# Antibody Fv variants against a DUF4625 domain-containing protein

The target was a DUF4625 domain-containing protein from Flavobacteriaceae, possibly a single domain of it. The site lay mainly on its β-strands, with some loop residues included.

Target sequence: MKFLKQISVFFLLATAFVSCNDEDPDTDGPTIEITNISDNQEFKFGEDLVMNFMFTDQTGVYEYAYEIYSKDNLPKEFKVNQKLFDLQGYFTEINQIQTVILPEKSTNETYAEGDYLIKVQASDINQIVSTYYKPIRIVYPETQE

Starting Fv: VH: QVQLQESGPGLVKPSETLSLTCTVSGFSPDSYDIHWVRQAPGKGLEWLGVILPEGVTLYNTPFTSRLTISVDTSKNQFSLKLSSVTAADTAVYYCARSNQEYFSHWGQGTLVTVSS VL: EIVLTQSPDFQSVTPKEKVTITCRASQSVYKNLHWYQQKPDQSPKLLIKHASTLQSGIPSRFSGSGSGTDFTLTINSLEAEDAATYYCQQDYYDPWTFGQGTKLEIK

Co-folded model of the target and the binder:
């Protein structure tokens, strides 16, 4: 089994006609940043994980998707796979905010603590896809005693 | 000017650890991805893995138990270690730079022969 | 893992001929497919990025086309210096993969 899950096509291929513009058509795929999270920042299960995405591309940002998963494929890992956020290519620069609820511990479900990756993929209107990774940590809150 | 240069021993004994260094210049090592790619004599290119600016490593599946990629940013050096080598690990080893896409710059490569 | 299958594996060609090399991906890689040239005893050299964008400094006789699963590298009027092995490479899916290579020789 591959390190990463096989991704079903998250981007619908569109037969859109791209208008010519003044910019160079050979630009690389979108630039992706998560602007509000530091590398290896620690989050707690039971909290909200807020991600501020910044996308830029000279030809226009079309779609994006993100995943969250454990760095080492830990058993009982918390996983997120969210796709098909259609930005339609109207903007060369756009922010997006996504919030993931990190579940509280329950008697029947406990997720692995440790190192996780946020993986973000974004396309431009020329079907060029960029991939970005942000390492984080997720742990349970300390017990009060 | 962007440059990458691989270095290390040309001969490694079976079962030992292959250890290589990629020395970079002309760019900040914490701003680009550094990949390792190898090529057995007369064969094609094989992607081994990458280290991202955040220190995240991704390894090709056959190598996950034997491969370590690391960086020393104070020395502008990236390292590859491949443990428990066999004759099948004989290859030219390249380091290559990317900014999340394609390999824009390659080192010259260094041949490593695994022989008793 | 995305398998890239090139065709042909080998071709002996006459100068000034048009040469076409194909690369087929086992799943769509969108336009995240790139072409490299490798001459004997040299490092690979990027020729074409994103299926069709010619890298700066590469002669205009090289061109590329395709998206999704089917890609083509074309050398419009082959020169002797184009004798080399050509590889396609994708970076949409982890792990990154190369085609098996196409070796061109000059008659």

The strand portion included target Leu117, Lys119, Gln121 and much of the stretch from Gln127 to Pro135, while Asp22, Asp28, Asp39 and Lys71 lay in loops. Numbering is sequential along each chain, and binder residues are marked VH or VL. All structures and binding outcomes here were computed, and none was measured. Each candidate was built on, and compared with, the best design so far, called the template.

## 1. VL N32K

VL Asn32, in CDR-L1, lay against target Val129 and hydrogen-bonded to its backbone. Logged against the template, N32K was predicted to be about equivalent and was not kept.

Lysine preserved both interactions. Elsewhere, VH Leu58 gained contact with target Leu117, and VL Lys31 with target Asn126 and Ile128, while VH Glu101 and Tyr102 lost their hydrogen bonds to the target. These changes may have offset each other.

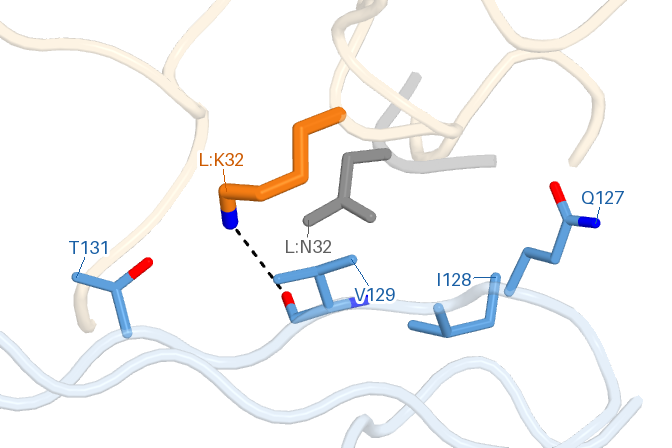
VL N32K, with the old side chain gray, the new one orange, and target Gln127, Ile128, Val129 and Thr131 blue. Each close-up shows one of several predicted models, with close polar atoms joined by dashes; the text follows the consensus of the predictions, so the two can differ.

## 2. VL Y30G

The binder was changed by Y30G, removing a CDR-L1 ring that rested on target Val129. What followed was a large predicted impairment, and the template stayed.

The complex could not be modelled reliably. Glycine has no side chain to cover a valine and makes loops more flexible, and either effect could have contributed.

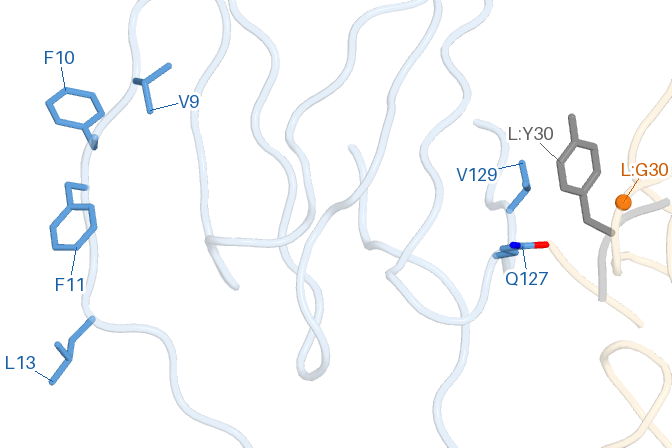
VL Y30G, shown with target Phe10, Phe11, Gln127 and Val129.

## 3. VL Y30S and Y92L

VL Tyr30 and the CDR-L3 residue VL Tyr92 both touched target Val129. The latter also lay against target Gln121 and bonded to it through its own backbone. Were the binder to take on Y30S and Y92L, the predicted result would be a severe loss of binding. Neither was kept.

No dependable binding geometry emerged. Losing aromatic cover over Val129 was a plausible cause, but the mutations' effects could not be separated.

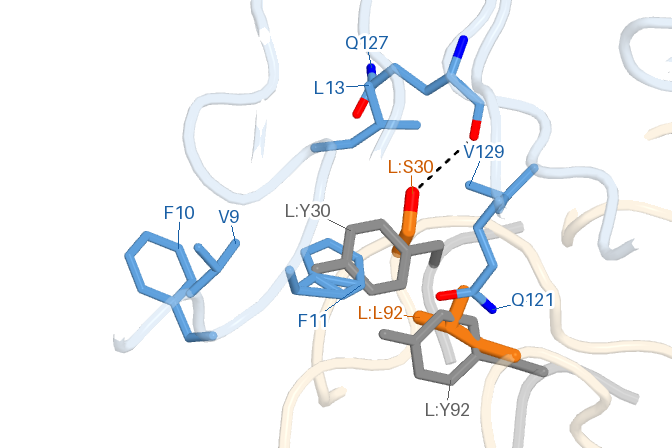
VL Y30S and Y92L, shown with target Gln121, Gln127 and Val129.

## 4. VL Y30L

This candidate put leucine in place of VL Tyr30, beside target Val129. The computed verdict was an impaired binder, and tyrosine stayed.

VL Leu30 settled against target Gln127 instead. Together with the larger penalty for glycine, this suggested that hydrophobic bulk helped, but that reaching Val129 depended on the ring's length or shape.

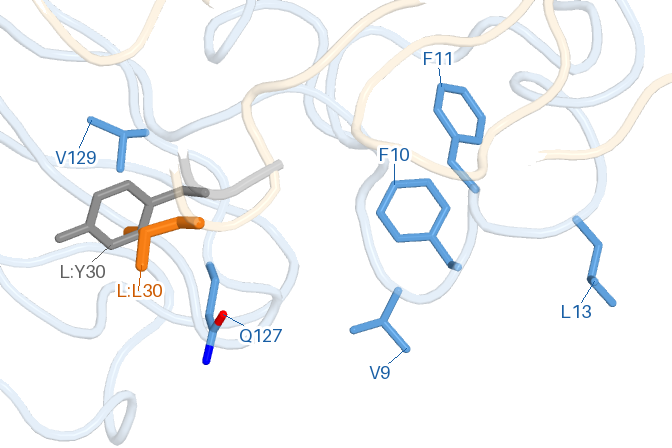
VL Y30L, shown with target Phe10, Phe11, Gln127 and Val129.

## 5. VH L58K

VH Leu58, in CDR-H2, leaned on target Tyr133. Against the template, L58K was logged as far worse in predicted binding and was dropped.

The binder's placement became uncertain. Lysine probably fitted poorly because it brought a charge where a compact nonpolar group had met the aromatic ring.

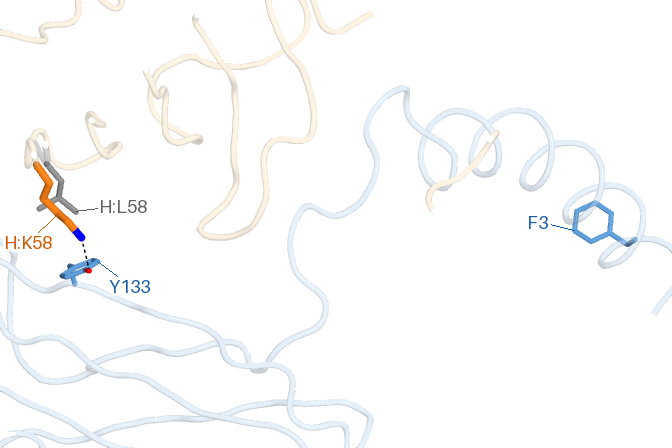
VH L58K, shown with target Phe3 and Tyr133.

## 6. VH L58F

The same leucine, next to target Tyr133, was changed by L58F. A large impairment followed in the prediction, so leucine remained.

Again there was no trustworthy structure to inspect. Since phenylalanine is also hydrophobic, the position seemed to need leucine's size and branched shape as well as its nonpolar character.

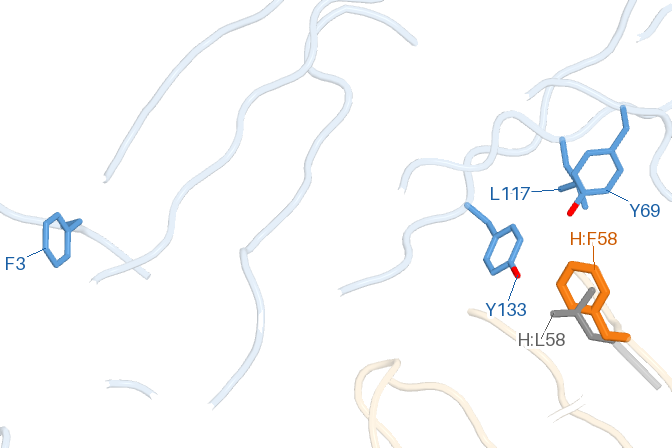
VH L58F, shown with target Tyr69, Leu117 and Tyr133.

## 7. VL N32D

The amide of VL Asn32 bonded to the backbone of target Val129. Were the binder to take on N32D, a major loss of binding would be expected. The template was unchanged.

New contacts could not be assigned. Asparagine and lysine can both donate a hydrogen bond to a backbone carbonyl, whereas charged aspartate cannot, which may explain why lysine was tolerated and aspartate was not.

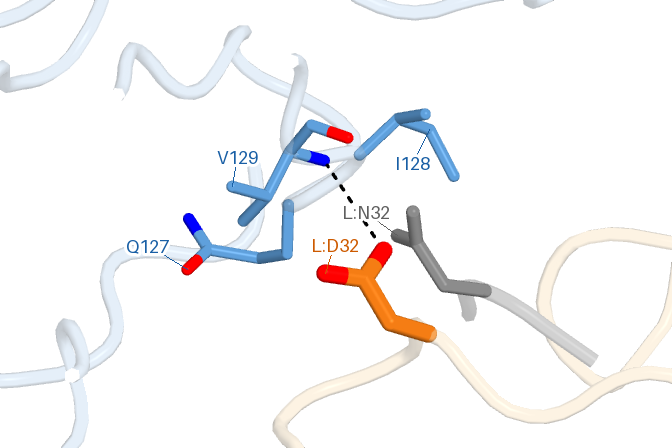
VL N32D, shown with target Gln127, Ile128 and Val129.

## 8. VL Y92F

This entry removed the hydroxyl from VL Tyr92, which contacted target Gln121 and Val129. The predicted verdict was an improved binder, and it became the template.

VL Phe92 kept the backbone hydrogen bond to Gln121 and the packing with Val129, but no longer lay against Gln121. The hydroxyl may have been costly to shield from water, though the contacts alone did not explain the gain.

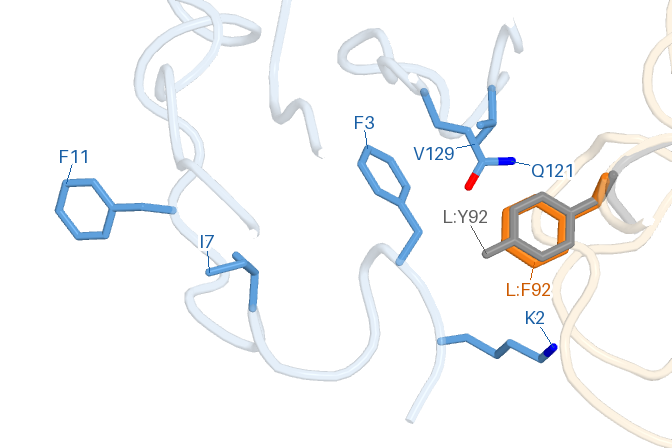
VL Y92F, shown with target Phe3, Ile7, Gln121 and Val129.

## 9. VH V56W

VH Val56, in CDR-H2, sat against target Leu117 and Pro135. Compared with the new template, V56W was predicted to be far worse and was set aside.

Tryptophan retained both partners and also reached target Lys71, while VH Glu101 lost its packing with target Asp28. The large indole may have crowded a spot suited to a small side chain, despite touching more of the target.

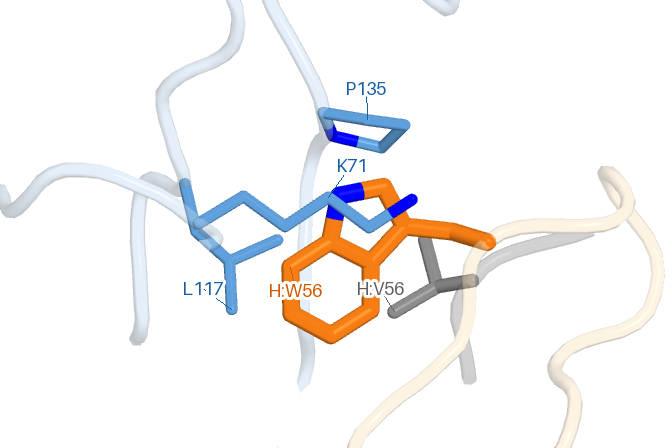
VH V56W, shown with target Lys71, Leu117 and Pro135.

## 10. VH E101H and VL F92P

The binder was changed by VH E101H and VL F92P. In CDR-H3, VH Glu101 had hydrogen-bonded to target Ser130 and the Gly29 backbone, but pressed against the similarly charged Asp28. VL Phe92 had engaged target Gln121 and Val129. What followed was a predicted enhancement, and both mutations entered the template.

VH His101 rested on Asp28 and Ser130 without glutamate's hydrogen bonds, and VH Asn99 gained a bond to Asp28. VL Pro92 preserved phenylalanine's contacts. Relief of charge repulsion and a stiffer CDR-L3 were both plausible reasons, but neither mutation was tested alone.

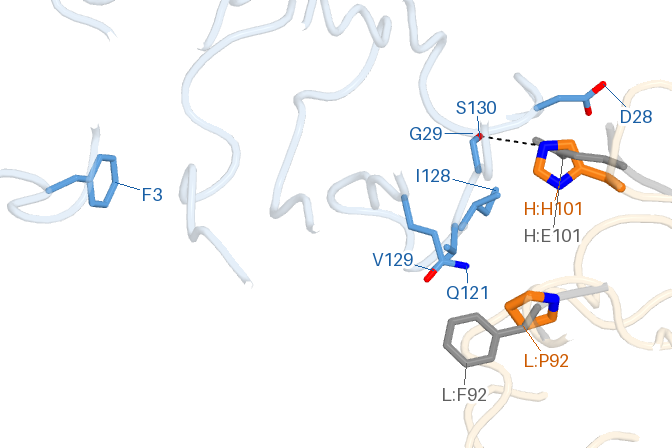
VH E101H and VL F92P, shown with target Asp28, Gly29, Gln121, Val129 and Ser130.

## 11. VH E54N

VH Glu54, in CDR-H2, only grazed target Asp39, Tyr133 and Pro135. When the binder took on E54N, the result was an improvement in predicted binding, and the mutation was carried forward.

VH Asn54 formed a hydrogen bond to the Tyr133 backbone. The shorter, neutral amide probably suited that strand better, and removing a negative charge near Asp39 may also have helped.

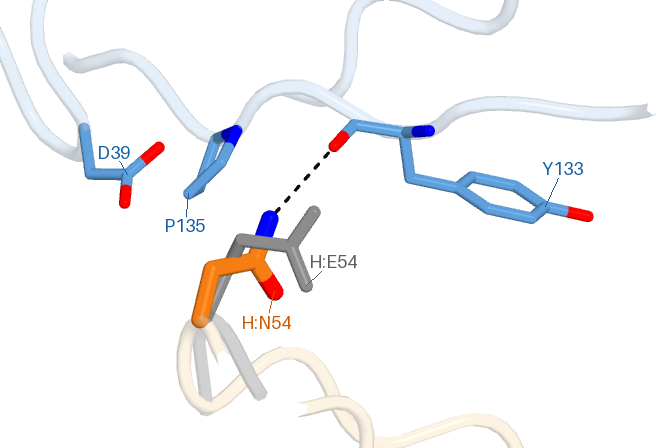
VH E54N, shown with target Asp39, Tyr133 and Pro135.

## 12. VL K31R

The K31R entry concerned CDR-L1, where VL Lys31 lay along target Gln127 and shared a backbone-to-backbone hydrogen bond with it. The computed verdict was a roughly equivalent binder, so lysine stayed.

Arginine made the same contacts. A main-chain bond would likely be indifferent to exchanging one long, positive side chain for another.

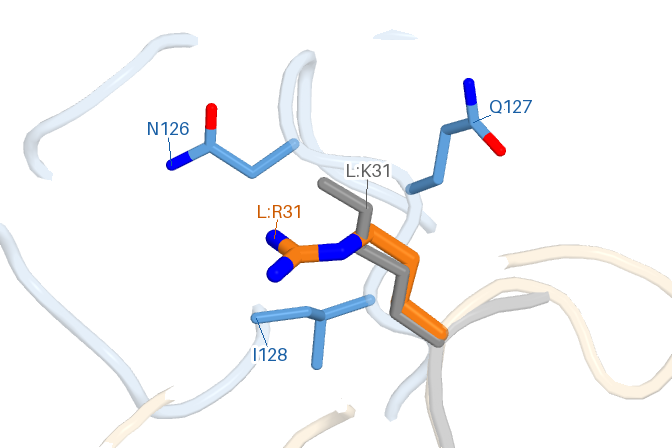
VL K31R, shown with target Asn126, Gln127 and Ile128.

## 13. VH H101T

In the current template, VH His101 rested on target Ser130. H101T was logged as about equal in predicted binding and was not adopted.

Threonine made no consistent target contact, and the binder shifted position. Histidine's packing therefore seemed dispensable, although the shift complicated the comparison.

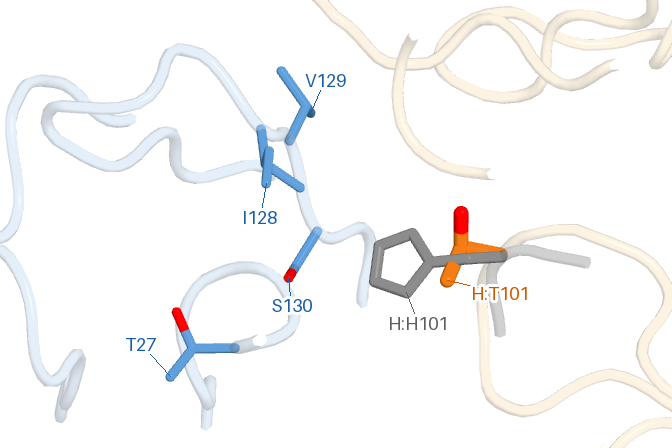
VH H101T, shown with target Thr27, Ile128, Val129 and Ser130.

## 14. VL Q55K

The binder was changed by Q55K in CDR-L2, where VL Gln55 just brushed target Asp22. Essentially no net effect was predicted, and the template stood.

Lysine found no stable partner on the target. The position was probably too peripheral for an opposite charge to yield a lasting salt bridge.

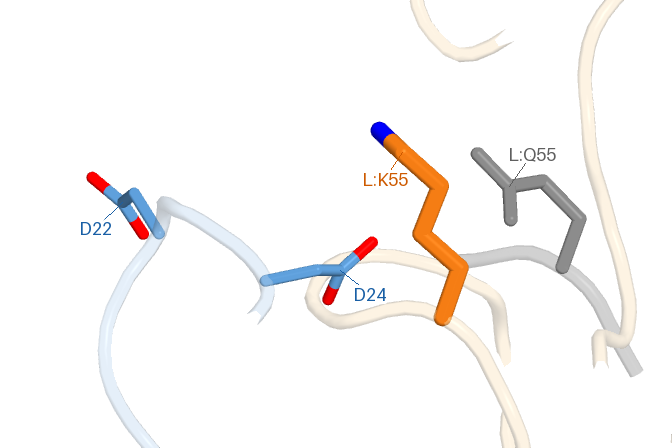
VL Q55K, shown with target Asp22 and Asp24.

## The resulting design and the target's preferences

Candidate 11 ranked best overall. It carried VH E54N, VH E101H and VL Y92P, the last reached by way of phenylalanine. Its predicted binding was far better than that of the starting Fv, and its interface was modelled with confidence.

Final Fv: VH: QVQLQESGPGLVKPSETLSLTCTVSGFSPDSYDIHWVRQAPGKGLEWLGVILPNGVTLYNTPFTSRLTISVDTSKNQFSLKLSSVTAADTAVYYCARSNQHYFSHWGQGTLVTVSS VL: EIVLTQSPDFQSVTPKEKVTITCRASQSVYKNLHWYQQKPDQSPKLLIKHASTLQSGIPSRFSGSGSGTDFTLTINSLEAEDAATYYCQQDPYDPWTFGQGTKLEIK

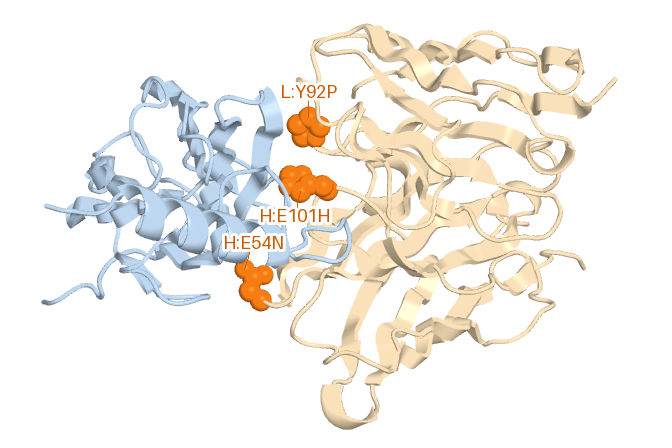
The whole final complex, with the target pale blue, the binder pale orange and side chains differing from the start as orange spheres.

The predictions favored close packing around target Val129 and Tyr133, supported by backbone hydrogen bonds. Around Val129, they favored tyrosine at VL 30, a hydrogen-bond donor at VL 32, and phenylalanine or proline at VL 92, with proline assessed only alongside a changed VH 101. Lysine or arginine served at VL 31 against target Gln127, and VL His50, never varied, covered target Ile128.

Around Tyr133 and Pro135, the preference was for leucine at VH 58, compact valine at VH 56 and a neutral amide at VH 54. VH Leu52 and VL Asp94 also contacted Tyr133 but were not varied. Near target Asp28, the best-ranked designs had a non-acidic residue at VH 101.

The predictions argued against shrinking VL 30, placing aspartate at VL 32, adding aromatic bulk at VH 56 or 58, or putting lysine at VH 58. A positive charge at the rim, at VL 55, brought no predicted benefit.